A histidine on a strand of the target lay at the centre of this binding site, with an aromatic patch to one side and a group of helices to the other. The target was a zinc finger CHC2-type domain-containing protein from Gammaproteobacteria, and the binder was a nanobody (VHH). Nothing here was measured: every structure and outcome is a prediction.

Target sequence: MSERIPQDFIDDLIERADIGEVIGRRVEIKKAGKEFKACCPFHNEKTPSFTVSPEKGFYHCFGCGAHGTALGFLMDYERLTFVEAIEEVAKMLGVKYLREKKI

Starting nanobody: QVQLQESGGGLVQPGGSLRLSCAASGRTDSYYTVSWFRQAPGKEREFVAVAMFGFGETFYADSVQGRFTVSRDDAKNTVYLQMNSLKPEDTAVYYCAISHLIRSGRGYDYWGQGTQVTVSA

Numbering runs sequentially along each chain, without an antibody scheme. At the start, the binder's T33, V50, M52 and Y108 surrounded that histidine, H67. CDR2 covered the target's aromatic F58, H60 and F62, while CDR3 reached its helical residues Q7, I14, D76 and F82.

Round 1 combined T33H, F59L and G105L, and ranked lower than the start. In CDR1, T33 had hydrogen-bonded to target H67; in CDR2, F59 had covered the aromatic patch; and in CDR3, G105 had grazed target G72, M75 and D76. The variant could not be placed confidently, so the loss could not be traced to one edit.

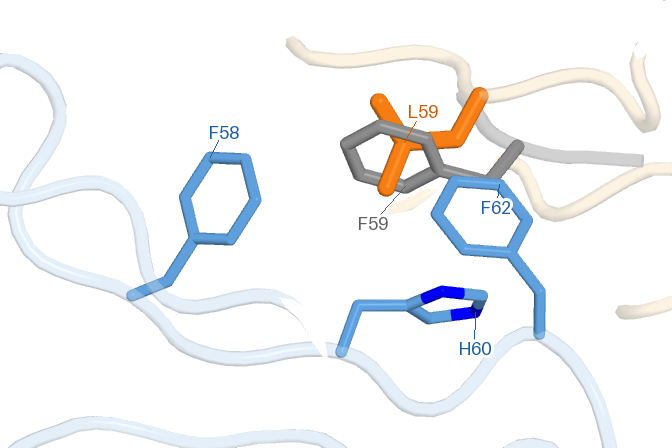
F59L is shown beside target F58, H60 and F62, with the old side chain gray, the new one orange and target residues blue. Throughout, dashed lines are the polar contacts of just the one model drawn; the discussion ignores those that don't recur across predictions.

In round 2, S35Y and M52F made the design far less likely to bind, by the model. S35 in CDR1 had just reached target H67, and M52 in CDR2 had rested against target F58, H60 and H67. No reliable pose emerged, but two added rings may have crowded the space around the histidines.

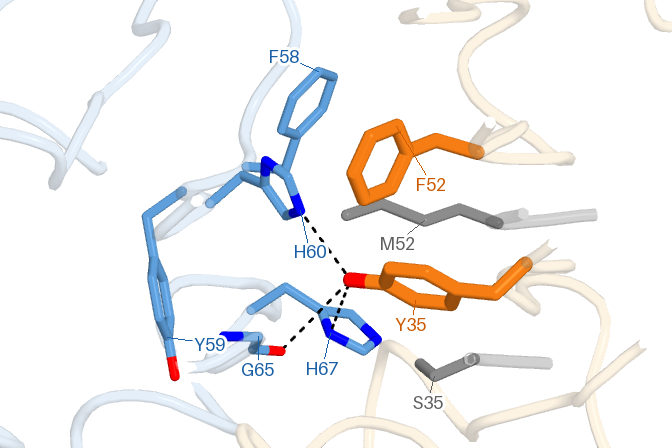
M52F and S35Y are shown with target F58, Y59, H60, G65 and H67.

Round 3 brought E57G, G105R and G107F, and the result ranked lower. E57 in CDR2 had formed a salt bridge with target K56, which glycine cannot make. The two CDR3 glycines had lain near target D76, and without a dependable pose the placement of their bulky replacements remained unknown.

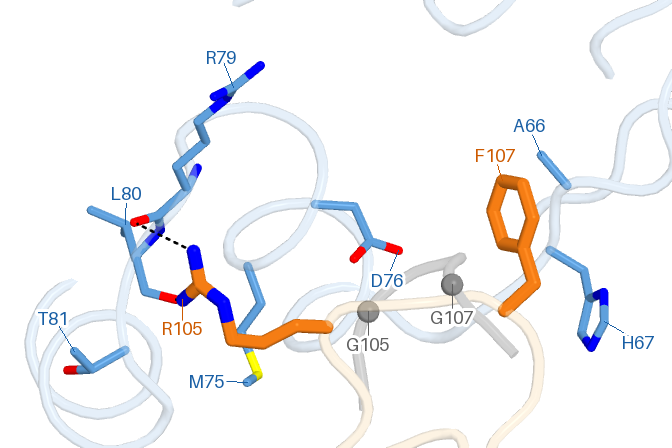
G105R and G107F appear with target residues including A66, H67, M75 and D76.

F59E, alone in round 4, ranked lower. The phenylalanine had lain against target F58, H60 and F62, whereas the glutamate variant had no trustworthy pose. A carboxylate is costly to remove from water and was probably a poor partner for this largely nonpolar patch.

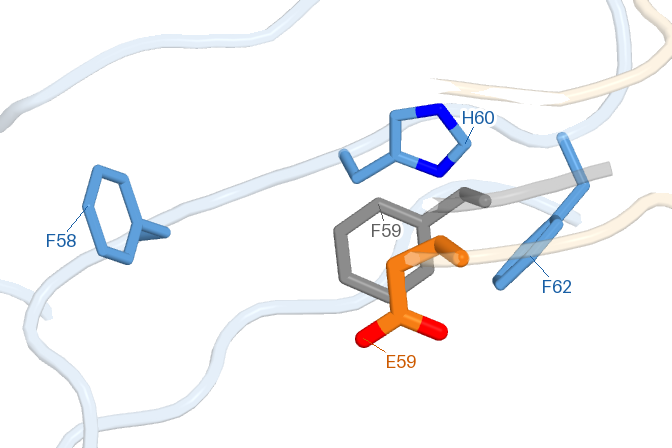
F59E is shown against target F58, H60 and F62.

With S35D, E57P and S104N, round 5 ranked far lower. The binder's S35 had lightly touched target H67, and S104 in CDR3 had skimmed target G72 and M75. The new complex was too uncertain to read. Possible costs included a partly buried charge at position 35 and a proline that both restricted the backbone and ruled out the salt bridge to target K56.

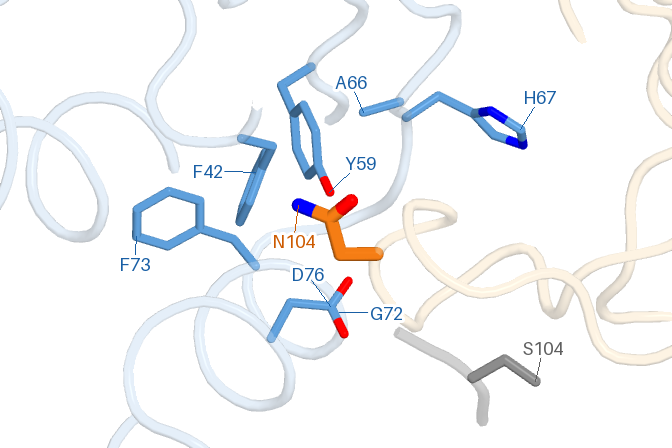
S104N is laid onto the earlier pose, near target residues including H67, G72, F73 and D76.

Round 6 made the single edit Y31W and ranked higher. The CDR1 tyrosine had only brushed target D11, but tryptophan hydrogen-bonded to it, as an indole NH can with a carboxylate. Elsewhere, binder F55 gained packing against target G57, and binder I102 against target I10. The gain belonged to this edit, perhaps through both the bond and a closer overall fit, and W31 was carried forward.

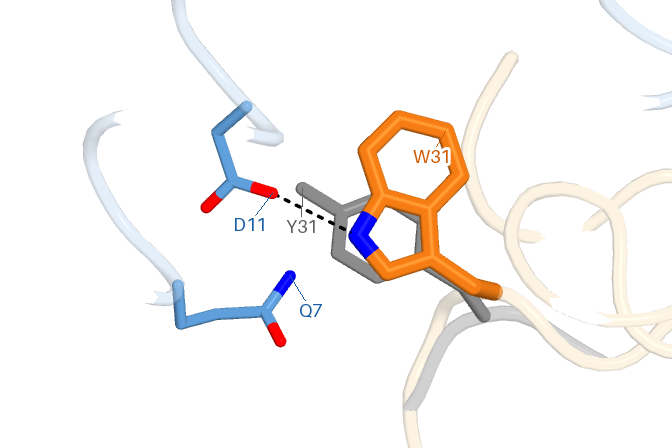
Y31W is shown with target Q7 and D11.

Round 7 introduced F55L, E57P and G105R, and ranked far below the best design so far. F55 in CDR2 had spanned target K56, G57, F58 and T69, while binder E57 paired with that lysine. Losing the ring and the charge together may have undermined this edge of the interface, though no firm pose was available to confirm it.

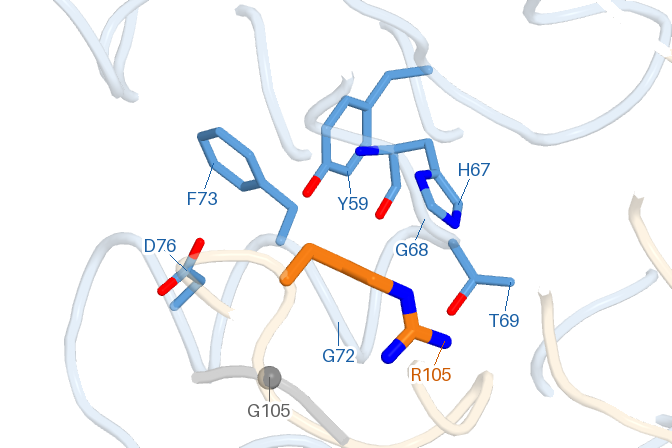
G105R is superimposed on the earlier pose, among target residues including H67, T69, G72 and D76.

In round 8, S99G and G107D in CDR3 left the ranking about level. Glycine at 99 grazed target H67 as serine had, and the aspartate at 107 gave up a faint contact with target D76. Binder S104 gained a hydrogen bond to that aspartate on the target, while binder Y108 lost its bond to the backbone of target G65. These and several packing shifts may have cancelled out, and neither edit was kept.

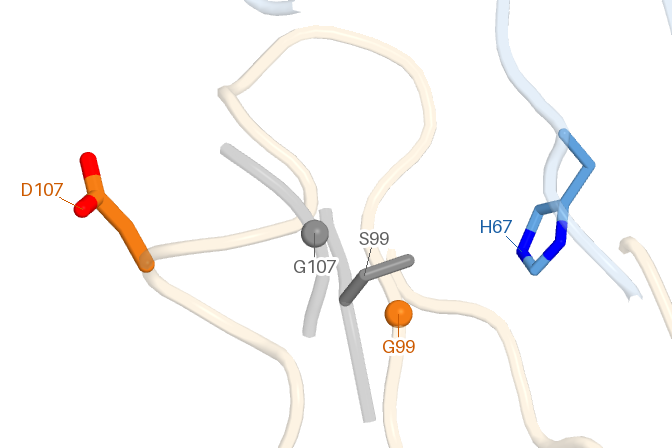
S99G and G107D are drawn with target H67.

S35F, the only edit of round 9, made binding far less likely, by the model. The small serine at the edge of target H67 became a large ring, and the binder could no longer be positioned reliably. Together with the tyrosine in round 2, this suggested that there was little room here.

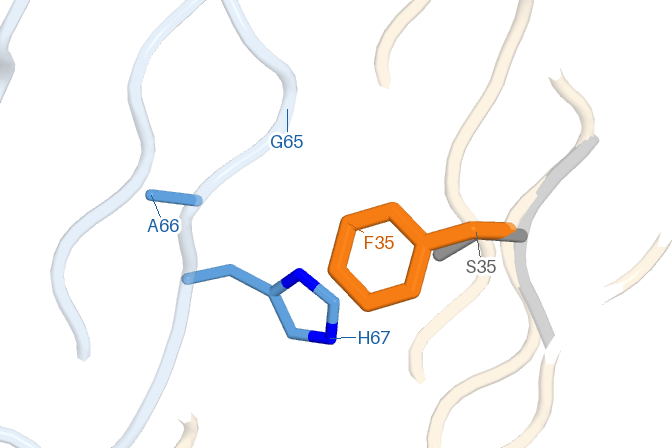
S35F is laid onto the earlier pose beside target G65, A66 and H67.

Round 10 tested S99I, which ranked far lower. This serine had also made only glancing contact with target H67, and the variant gave no convincing pose. Since glycine had been tolerated in round 8, the branched bulk of isoleucine was the likely problem. A residue that contributes little contact can still have a strict size limit.

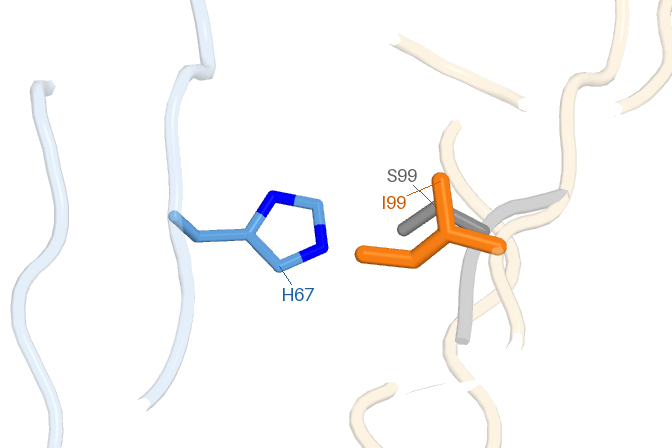
S99I is placed on the earlier pose next to target H67.

E57V and F59V together ranked far lower in round 11. Valine at 57 still lay against target K56 and F58 but could not form the salt bridge. Valine at 59 reached target F58 and fell short of H60 and F62. Despite some new framework packing, binder M52 also lost its hold on target H67. Hydrophobic character alone apparently could not replace the charge and reach of the original pair.

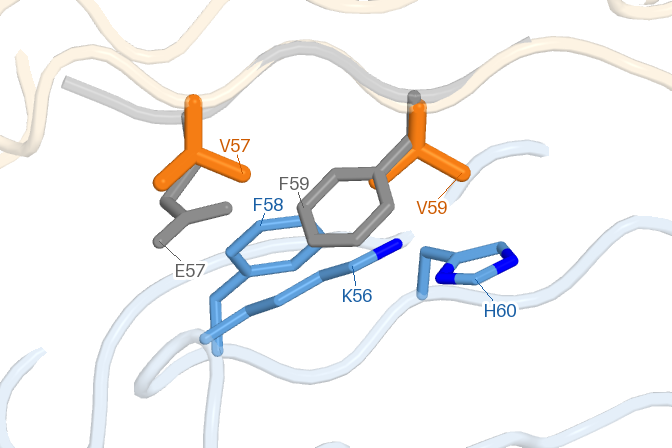
F59V and E57V are shown with target K56, F58 and H60, with the old binder laid onto the new pose.

Round 12 combined F53W, G54R and G107R, giving a design more likely to bind, by the model. CDR2 positions 53 and 54 had no persistent target contact before or after. Position 107 exchanged a light touch on target D76 for packing against target A66, while binder W31 lost its hydrogen bond to target D11. Added positive charge might have suited the site's acidic residues, but the contacts did not clearly explain the gain. All three edits were carried forward.

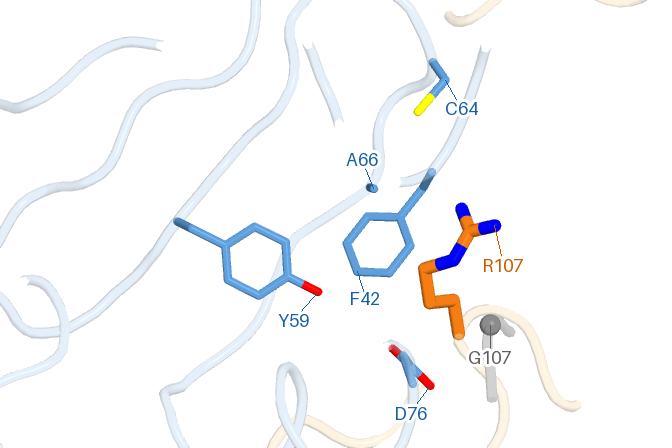
G107R appears with target F42, Y59, C64, A66 and D76.

In round 13, F55G, I102H and Y108F lowered the ranking. Glycine at 55 abandoned the packing on target F58 and T69, and phenylalanine at 108 stayed on target H67 but lost the bond to the G65 backbone, presumably for want of a hydroxyl. In CDR3, I102 had lain against target I10, I14 and F82; histidine kept I14, met L71, and hydrogen-bonded to T69 and, backbone to backbone, to G72. The new polar contacts seemingly did not repay what was removed.

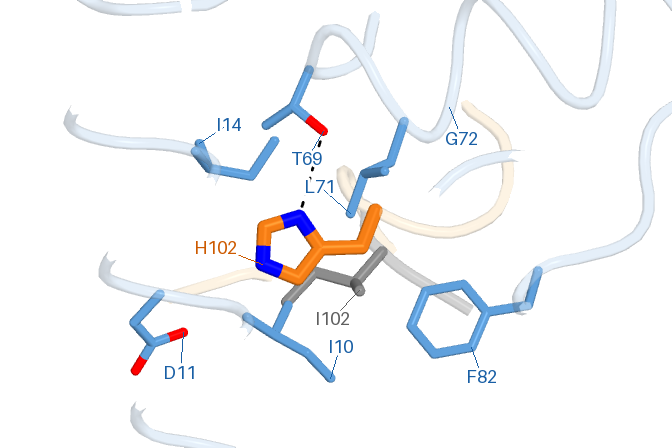
I102H is shown among target I10, D11, I14, T69, L71, G72 and F82.

S104N, in round 14, left the design about as likely to bind, by the model. Asparagine skimmed target M75 and D76 just as serine had, and it was not retained. Its neutrality here suggested that S35D, E57P or both had caused the drop in round 5.

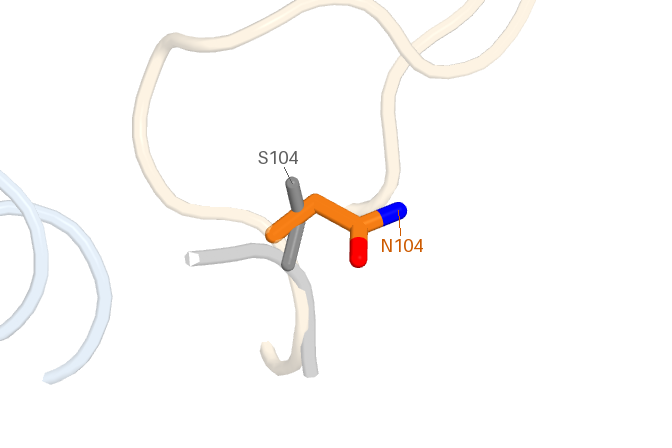
S104N is shown with no target residue near enough to be drawn.

Round 15 tried F59W, S104T and G105L, and ranked below the best design so far. Tryptophan covered the same target F58, H60 and F62 as phenylalanine, so its larger ring found no new partner. Threonine at 104 brushed only target M75, and leucine at 105 had no lasting contact. Binder I102 moved from target F82 toward L71, hinting at a shift in CDR3, although no edit could be singled out.

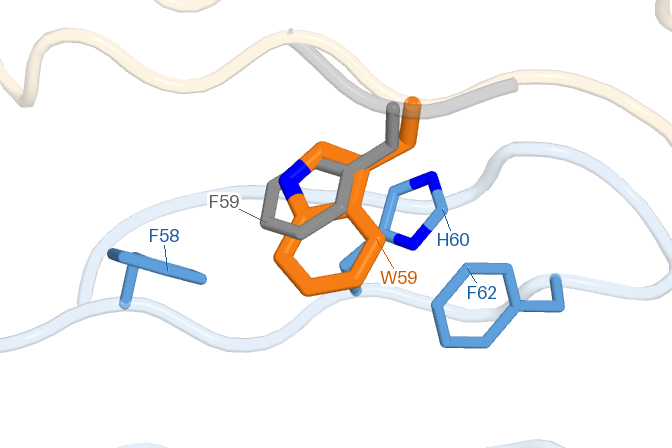
F59W is drawn against target F58, H60 and F62.

Round 16 paired T33S with F59L and ranked higher. Serine preserved threonine's hydrogen bond and packing with target H67, and leucine still reached target F58, H60 and F62. Framework F37 gained contact with target G65, while binder F47 and L101 lost packing on target C64 and G68, respectively. Slightly smaller side chains may have let the surfaces settle together, and both edits were kept. The result also pointed to T33H or G105L as the likelier trouble in round 1.

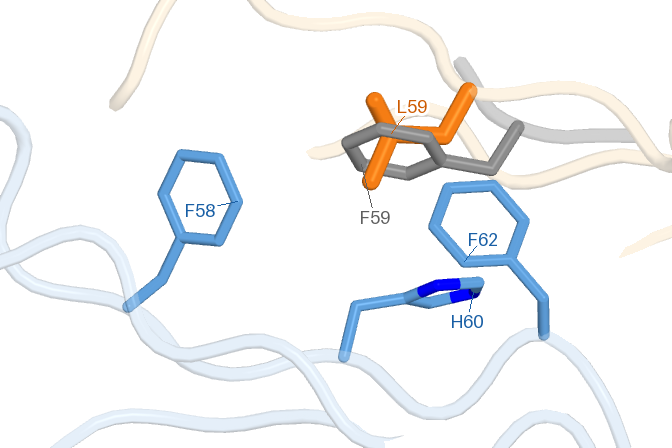
F59L appears alongside target F58, H60 and F62.

With I102L and R103F in CDR3, round 17 was less likely to bind, by the model. Isoleucine had touched target I10 and I14, but leucine kept only I10. Phenylalanine at 103 retained arginine's contact with target F82 and added M75. New hydrogen bonds also formed with target H67 and D76, while binder F55 lost target K56, so the contacts gave no simple explanation.

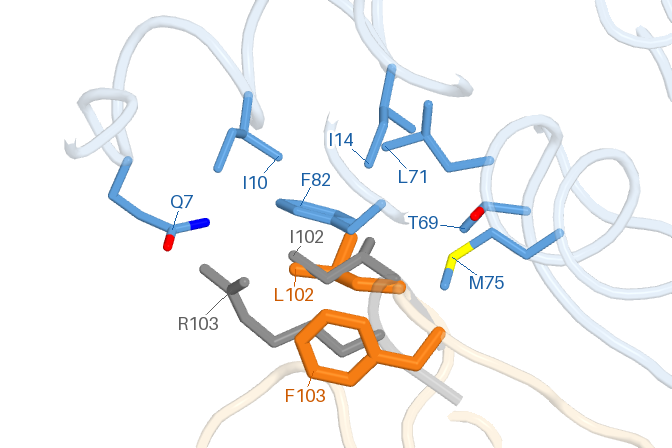
I102L and R103F are shown with target residues including I10, I14, M75 and F82.

S35N and L101P ranked lower in round 18. Asparagine at 35 grazed target H67 as serine had. In CDR3, proline at 101 kept leucine's backbone hydrogen bonding to target T69 and added packing on G68. Binder R54 gained a salt bridge to target E15, but binder F37 and F55 lost contact with target G65 and K56, respectively. Crowding at 35 or a stiffer loop could have been responsible; the contacts did not settle it.

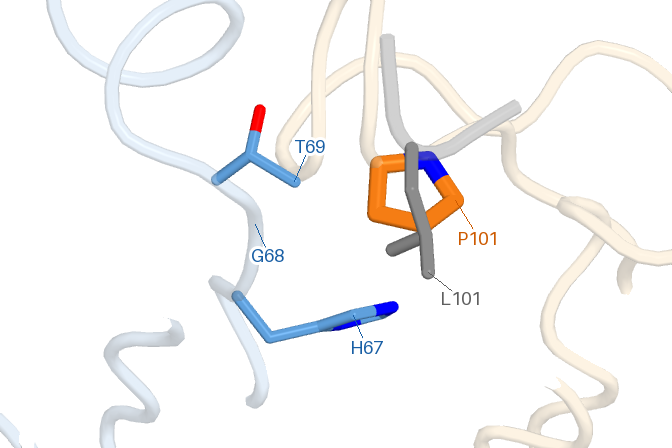
L101P is drawn beside target H67, G68 and T69.

Round 19 made L101T and R103Y, and the design ranked lower. Threonine maintained the backbone bond to target T69 and added contact with G68, while tyrosine lay on target F82 as arginine had. The contacts did not account for the decline. As in round 17, CDR3 had lost a positive charge, but that effect was never isolated.

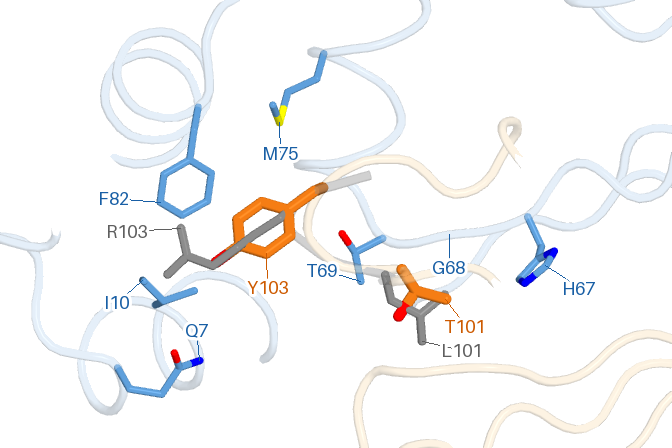
R103Y and L101T appear with target residues including G68, T69, M75 and F82.

The best design overall came from round 16. It carried Y31W, T33S, F53W, G54R, F59L and G107R, and ranked far higher than the start.

Final nanobody: QVQLQESGGGLVQPGGSLRLSCAASGRTDSWYSVSWFRQAPGKEREFVAVAMWRFGETLYADSVQGRFTVSRDDAKNTVYLQMNSLKPEDTAVYYCAISHLIRSGRRYDYWGQGTQVTVSA

Its interface was predicted with confidence. Binder W31 lay against target D11 and I14 and hydrogen-bonded to D11, which also formed a salt bridge with binder R54. Neither bond had been present in round 12, so both seemed sensitive to small changes in pose.

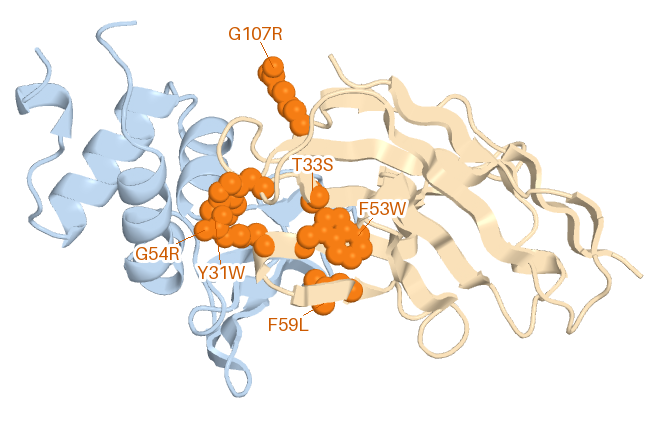
The whole final complex is shown with the target pale blue, the binder pale orange and the side chains that differ from the start as orange spheres.

Around target H67, the predictions favored a small hydrogen-bonding side chain at binder position 33, packing from V50, M52 and Y108, and small residues at 35 and 99. Over the target's F58, H60 and F62, they favored a hydrophobic residue with enough reach at binder position 59, such as leucine or phenylalanine, supported by F47 and F55, with E57 paired to target K56. On the helical side, tryptophan at binder position 31 facing target D11 was the one gain shown by a single edit. The best design also kept I102 against target I10 and I14, R103 against target F82, and backbone bonds from L101 and R106 to target T69 and D76.

The clearest things to avoid in the binder, by the model, were bulk at 35 or 99 and an acidic side chain at 59. Every variant that replaced F55, E57, L101, I102, R103 or G105 also ranked lower, although those edits always came with others. Overall, the predictions favored a close fit around the central histidine and continued cover of the aromatic patch over simply adding contacts.